# Substitutions in a minibinder against the LexA repressor

The target is the LexA repressor from Eubacteriales.

Target sequence: MNIRENQIYSAILNYTTAKGYPPSVRELGTLVGLKSSSTVHLYLHRIKLAGYIDFEPNQARTLRVVK

Starting binder sequence: SNEAEDEAIIFRMAGKLAKALTAFEKNGGKDPEKFVRDIVRVLAGNALKLGARKLRKFVKDNMEEDPELRKYLKEAMKDPELRKAIKEAEKNQ

Predicted starting complex, target first:
């Protein structure tokens, strides 16, 4: 994963650990400084393709770390 | 279309672009022409459903927030097939 993808992965892990549930896409964008949800979706799909996370299409708070 | 439908289209477009980019990178970046064609297919295939305004916003946002992707998105926006799809989407707005 590149630097941006690692930042997003770490944000998911840290938020989930602190809260006990995953961030929403909008919360994740705010945490990592991305204003567009489309860019967040692009990176989430890439992180999933790399095998580090999973999620359900169009369902809120379904992000989960798998590695 | 409504907000929920547009978000679903954007989600699927982002997924298809992510797959195309991953394949391009796994090929060592050796076939940029194919990657641009893949981008064109994803964008043109969703232009009518999403509408021209939101399609252009999708492209603009990703160009601004991903410098490495930017040049391939710029090349895709020059493609005659995509330009035609956007013009058709404009007529239906």
């Amino acid at each position: 994963m590149n630097i941006r993808e690692n930042q997003i992965y770490s944000a998911i892990l840290n938020y989930t650990t602190a809260k006990g549930y995953p961030p929403s896409v909008r919360e994740l964008g705010t945490l990592v400084g991305l204003k567009s949800s489309s860019t967040v979706h692009l990176y989430l799909h890439r992180i999933k393709l790399a095998g580090y996370i999973d999620f359900e299409p169009n369902q809120a708070r379904t992000l989960r770390v798998v590695k | 279309s409504n907000e929920a439908e547009d978000e679903a289209i954007i989600f699927r477009m982002a997924g298809k672009l992510a797959k195309a980019l991953t394949a391009f990178e796994k090929n060592g970046g050796k076939d940029p022409e194919k990657f641009v064609r893949d981008i064109v297919r994803v964008l043109a295939g969703n232009a009518l459903k999403l509408g021209a305004r939101k399609l252009r916003k999708f492209v603009k946002d990703n160009m601004e927030e991903d410098p490495e992707l930017r040049k391939y998105l710029k090349e895709a926006m020059k493609d005659p097939e995509l330009r035609k799809a956007i013009k058709e989407a404009e007529k239906n707005q």

All structures and binding outcomes here are computational predictions and have not been measured.

1. The binder substitutions A14->E and E25->P, both in helix 1, rank far lower than the starting design, which remains the running best. The small A14 rests against target H41 and L42; glutamate keeps these contacts and adds hydrogen bonds to target S38 and H41. Proline gives up the salt bridge from E25 to target R46, although binder D66 and E68 now pair with that arginine. Binder I10, F11 and T22 also lose contacts, suggesting that the larger side chain, the helix-breaking proline or both disturb the seating of helix 1.

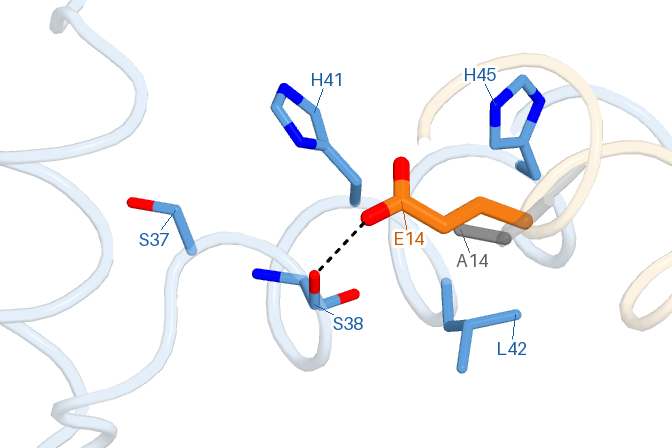
Binder A14->E beside target S37, S38, H41, L42 and H45, with the old side chain gray, the new one orange and target residues blue. Each close-up shows one of several predicted models, with close polar atoms joined by dashes; the text follows the consensus of the predictions, so the two can differ.

2. Pairing A14->I with E65->S is strongly disfavored by the calculation. In the running best, binder E65 in helix 3 lies against target L34 and T39 and hydrogen-bonds to T39 and the K35 backbone. The variant cannot be placed reliably on the target, so its contacts are unknown. Serine may be too short to replace E65, and branched isoleucine may crowd target H41 and L42.

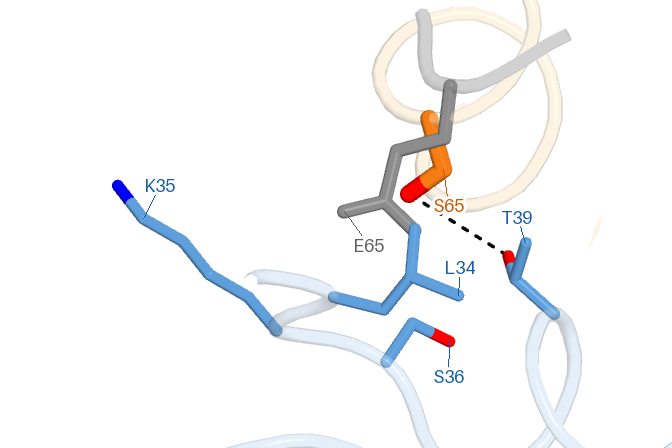
Binder E65->S with target L34, K35, S36 and T39.

3. The substitution K71->P in helix 4 ranks about level with the running best and is not kept. Neither side chain holds a contact with the target. Elsewhere, binder E68 gains a hydrogen bond to target N2 while binder D66 loses one to target Y43.

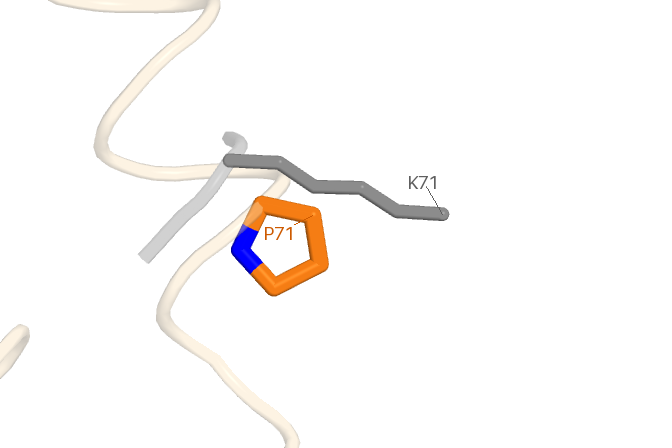
Binder K71->P, with no target residue near enough to show.

4. Together, A14->T and K19->Y are expected to hurt. Threonine touches target S38 and H41 and hydrogen-bonds to H45, but loses alanine's contact with the nonpolar L42. Binder K19 lies against target L49, which tyrosine only grazes. Poorer packing against either leucine could account for the result.

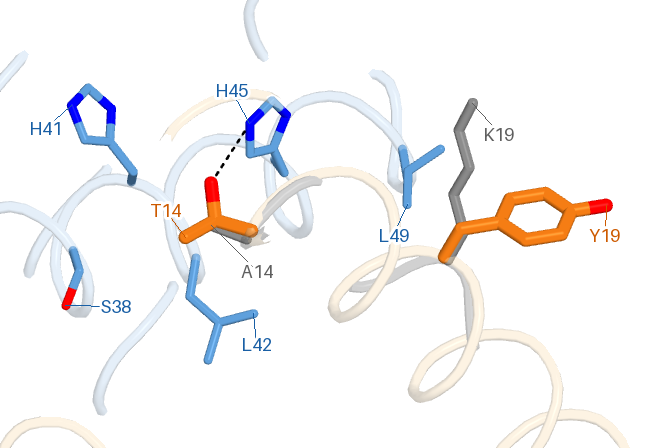
Binder A14->T and K19->Y with target S38, H41, L42, H45 and L49.

5. With M13->Y in helix 1 and V36->I in helix 2, the design comes out behind. Neither position engages the target before or after, so the contacts do not explain the loss. The larger side chains might disturb the binder's own packing.

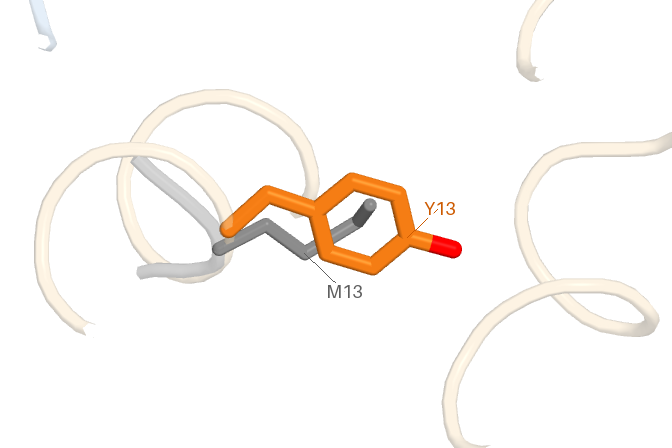
Binder M13->Y, with no target residue within drawing range.

6. This step combines N62->H and E65->R in helix 3 and ranks far lower. Binder N62 normally hydrogen-bonds to target S38, and E65 to target K35 and T39; the variant has no dependable bound model. Arginine reverses the charge and cannot accept hydrogen bonds as glutamate does, a plausible cause, though the histidine may contribute.

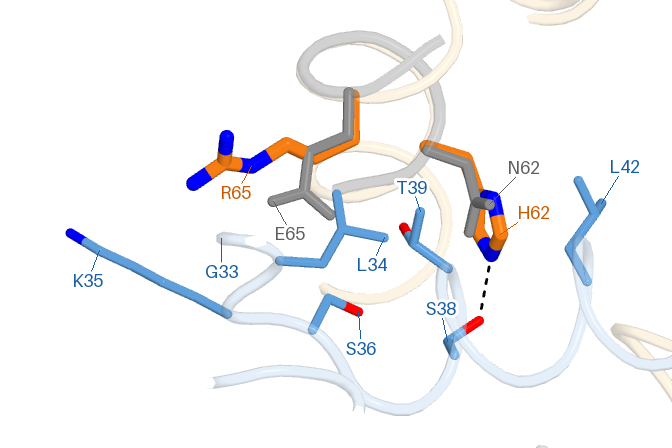
Binder N62->H and E65->R with target G33, L34, K35, S36, S38, T39 and L42.

7. On its own, D66->Y in the loop after helix 3 is expected to hurt greatly. The aspartate hydrogen-bonds to target Y43, whereas with tyrosine the calculation finds no convincing arrangement of the complex. A large aromatic ring may simply not fit this spot.

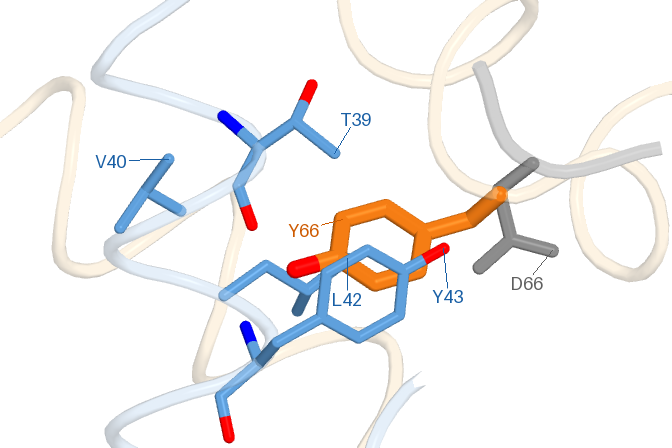
Binder D66->Y, overlaid on the earlier design's pose, with target T39, V40, L42 and Y43.

8. The pair A44->K and N62->L comes out ahead and becomes the running best. Binder position 44, in helix 2, has no lasting target contact in either form. At position 62, leucine trades asparagine's hydrogen bond to target S38 for packing against target T39 and L42. Binder E7 also gains a hydrogen bond to target H41, while binder F11 loses touch with target N58. Covering nonpolar surface with leucine is the likelier source of the gain, but the two substitutions are not tested separately.

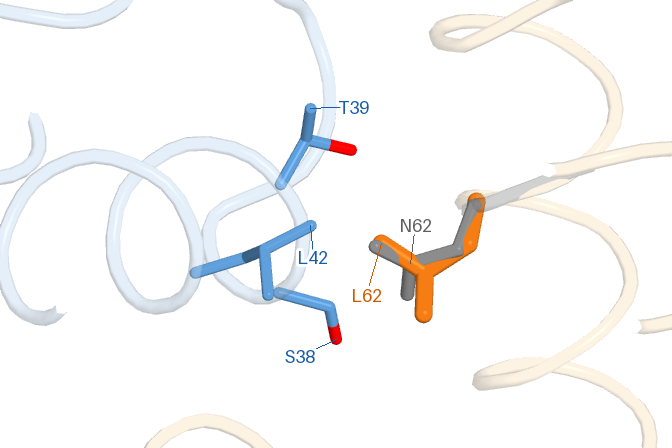
Binder N62->L with target S38, T39 and L42.

9. Adding L21->K and D61->N to the new running best is disfavored by the calculation. Lysine lies against target R46 as leucine does, but brings a positive charge next to the arginine's own. Asparagine preserves the packing and hydrogen bond of binder D61 with target S36. Repulsion at R46 is the more evident explanation, although removing the charge of D61 may also matter.

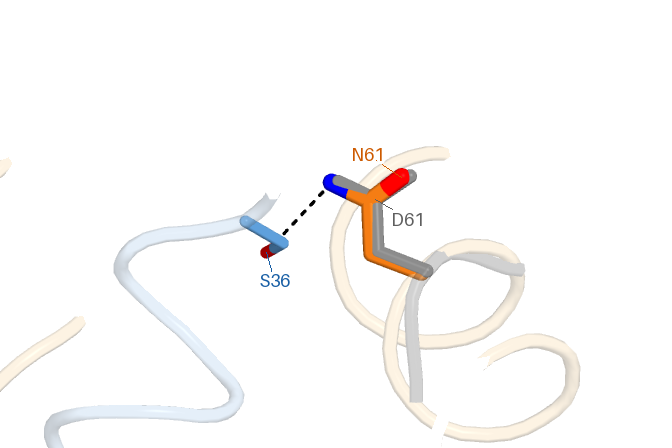
Binder D61->N beside target S36.

10. The substitution R83->K in helix 5 leaves the ranking essentially unchanged and is not carried forward. It conserves the positive charge at a position where neither residue engages the target.

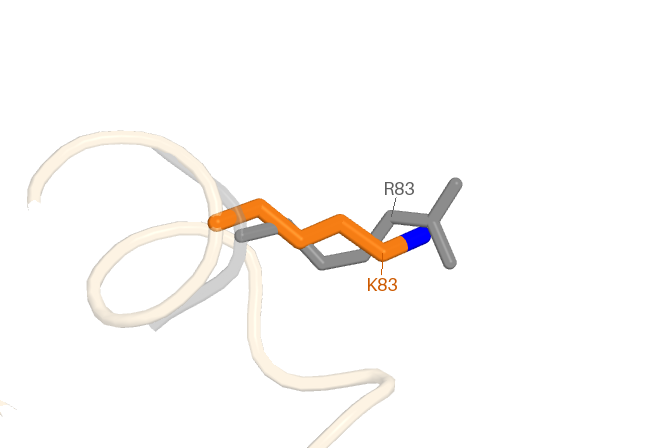
Binder R83->K, with no target residue close enough to draw.

11. With A14->L and L21->F, the design comes out far behind. Phenylalanine keeps the contact of binder L21 with target R46. Leucine at 14 touches target S38 and L42 but no longer H41. Nearby, binder E7 loses its hydrogen bond to target H41, binder I10 its packing on S38, and binder F11 its backbone hydrogen bond to H45. The I10 and F11 losses also occur in step 1, which suggests that bulk at position 14 displaces this stretch of helix 1.

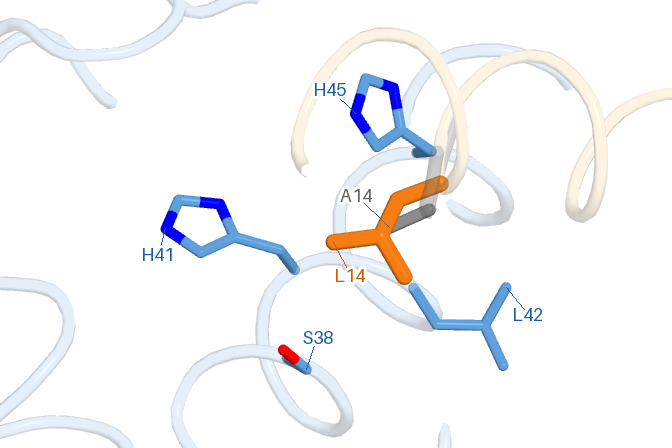
Binder A14->L with target S38, H41, L42 and H45.

12. Reversing a charge with K71->E makes little difference to the prediction, and the running best stands. Glutamate, like lysine, forms no stable target contact. Together with step 3, this marks binder position 71 as tolerant of very different side chains.

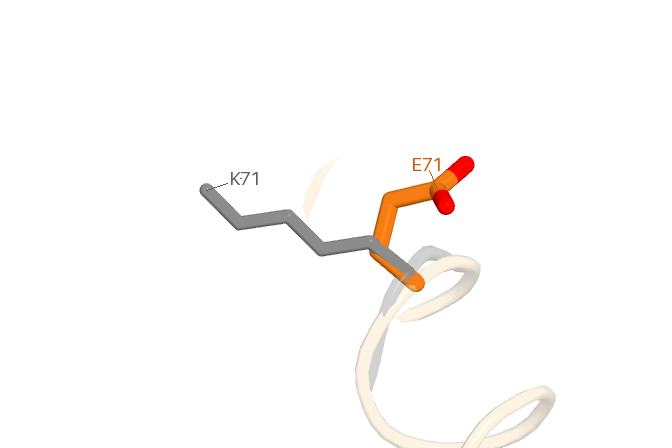
Binder K71->E, with no target residue near enough to appear.

13. The loop substitution D66->V ranks higher and joins the running best. Valine gives up the hydrogen bond to target Y43 and instead nestles against both L42 and Y43. Binder L69 now reaches target L42 too, and binder E68 hydrogen-bonds to target N2, though it comes close to the like-charged target E5. Since valine is the only change, the gain belongs to it. Read alongside step 7, the result suggests that this patch rewards a compact nonpolar side chain but lacks room for tyrosine.

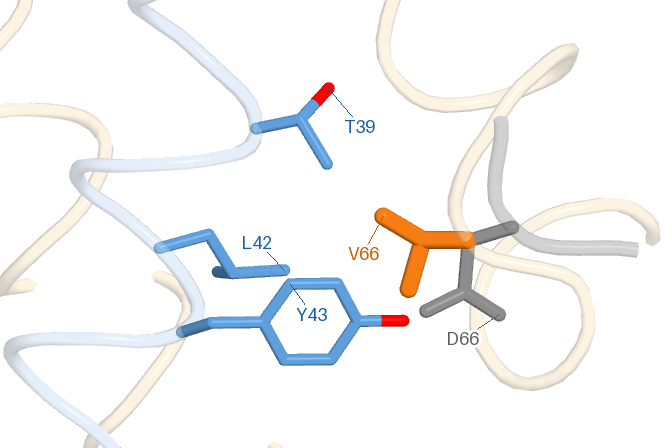
Binder D66->V with target T39, L42 and Y43.

14. In helix 1, A8->Q is neither favored nor disfavored, and alanine stays. The longer glutamine rests against target N58, which alanine only brushes. Extra contact with this target loop appears to be worth little.

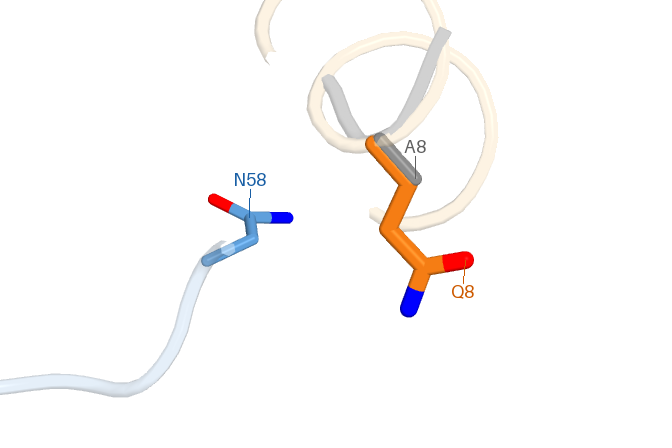
Binder A8->Q beside target N58.

15. Combining A18->N with E65->I is expected to hurt severely. In the running best, binder A18 fits against target H45 and R46, and binder E65 hydrogen-bonds to target T39 and the backbone of K35 and S36. The variant's position on the target is too uncertain to assign contacts. Isoleucine's side chain cannot make those bonds, and asparagine may be too large for the alanine's place; either could be responsible.

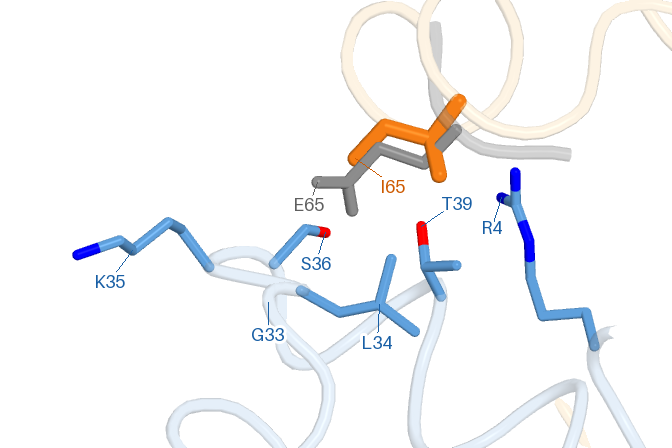
Binder E65->I with target R4, G33, L34, K35, S36 and T39.

16. The substitution E25->D ranks about the same as the running best and is not adopted. The shorter aspartate still forms the salt bridge to target R46, so charge seems to matter more than length here. Binder E68 loses its contacts with target N2 and E5, and binder L69 its contact with target L42, at no clear net cost.

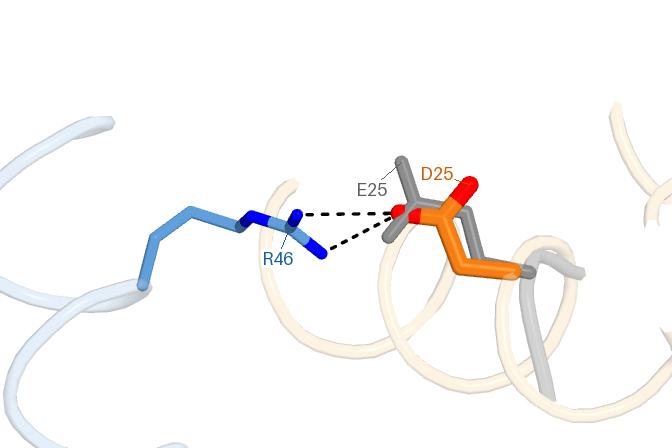
Binder E25->D beside target R46.

17. Making E7->R and A8->T together comes out roughly even, leaving the running best in place. Binder E7 hydrogen-bonds to target S37 and H41, whereas arginine merely skims target N58. Threonine adds a hydrogen bond to N58 that alanine lacks. Either the gain offsets the loss, or neither matters much.

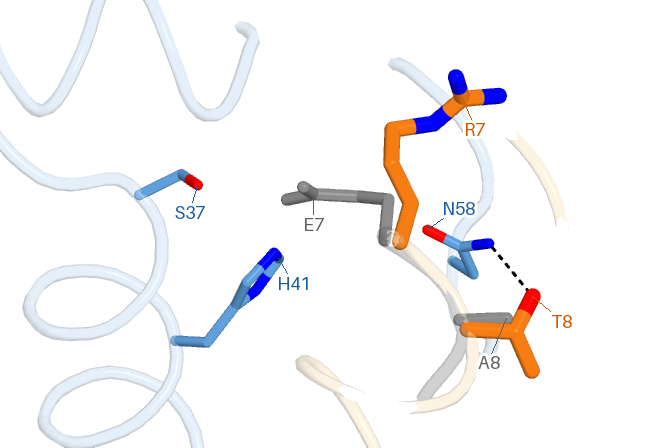
Binder E7->R and A8->T with target S37, H41 and N58.

18. The substitutions A14->M and E65->L are heavily disfavored by the calculation. No trustworthy model of the complex emerges. Methionine may overfill the space beside target H41 and L42, and leucine has no carboxylate to offer target K35, S36 and T39. Both readings agree with earlier steps, but their shares cannot be separated.

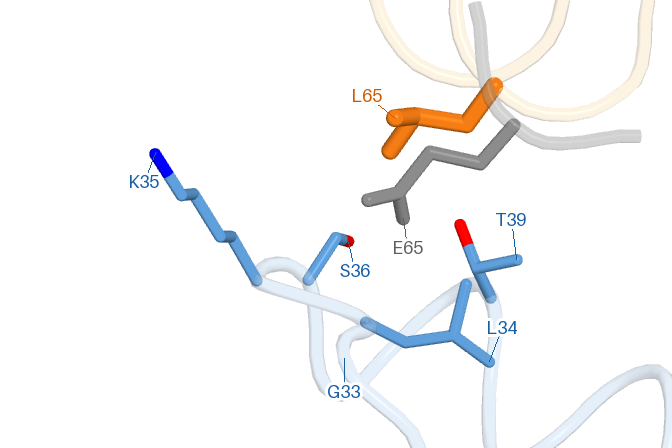
Binder E65->L with target G33, L34, K35, S36 and T39.

19. With E68->V in helix 4, the ranking hardly moves, and the substitution is not kept. Valine removes both the hydrogen bond to target N2 and the negative charge near target E5, effects that may cancel. Binder E65 gains a backbone hydrogen bond to target Y43 without evident benefit.

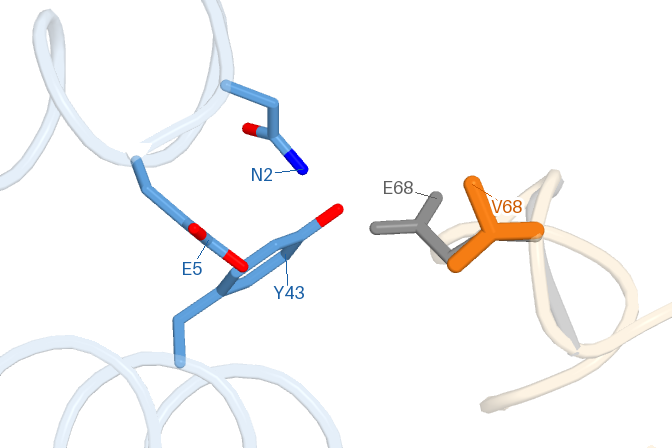
Binder E68->V with target N2, E5 and Y43.

The best design overall is the one from step 13, which carries A44->K, N62->L and D66->V. It ranks far higher than the starting design, and its interface is predicted with confidence.

Final binder sequence: SNEAEDEAIIFRMAGKLAKALTAFEKNGGKDPEKFVRDIVRVLKGNALKLGARKLRKFVKDLMEEVPELRKYLKEAMKDPELRKAIKEAEKNQ

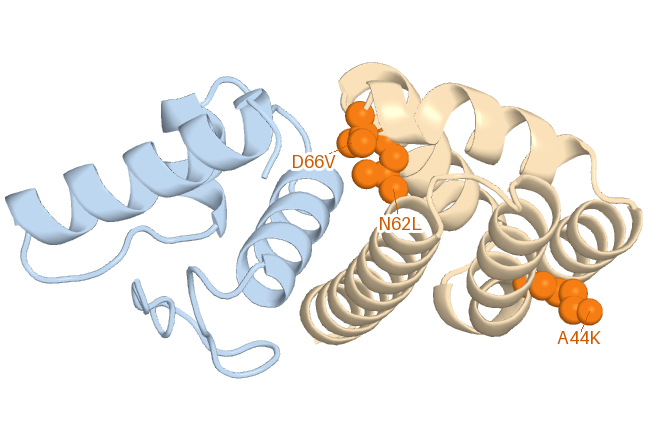
The final complex, with the target pale blue, the binder pale orange and the side chains that differ from the start shown as orange spheres.

Against this target, the predictions favor an interface carried by binder helices 1 and 3 and the loop that follows helix 3. In helix 1, the aromatic F11 lies against target H41, H45, F55 and P57, though no step tests a replacement. Alanine appears to suit binder positions 14 and 18, which press against the target helix bearing H41, L42, H45 and R46. Every larger residue tried there ranks lower, always in company with a second substitution. Around target R46, the favored arrangement is leucine at binder position 21, a hydrogen bond from T22 and either acidic residue at 25. A positive charge at 21 and proline at 25 both occur in disfavored pairs and are best avoided.

On the other side of the interface, the predictions favor aliphatic side chains over target T39, L42 and Y43: leucine at binder position 62 and, on the clearest evidence, valine at 66, where bulky tyrosine is strongly disfavored. The neighboring target loop at K35 and S36 appears to want hydrogen-bond partners, supplied by binder D61 and E65. Every variant lacking E65 ranks far lower, although each also carries another change. Substitutions at binder positions 7, 8, 68, 71 and 83 make little predicted difference. Overall, the calculation favors covering the patch around target L42 with modestly sized nonpolar residues while keeping the close-fitting alanines and the flanking acidic side chains.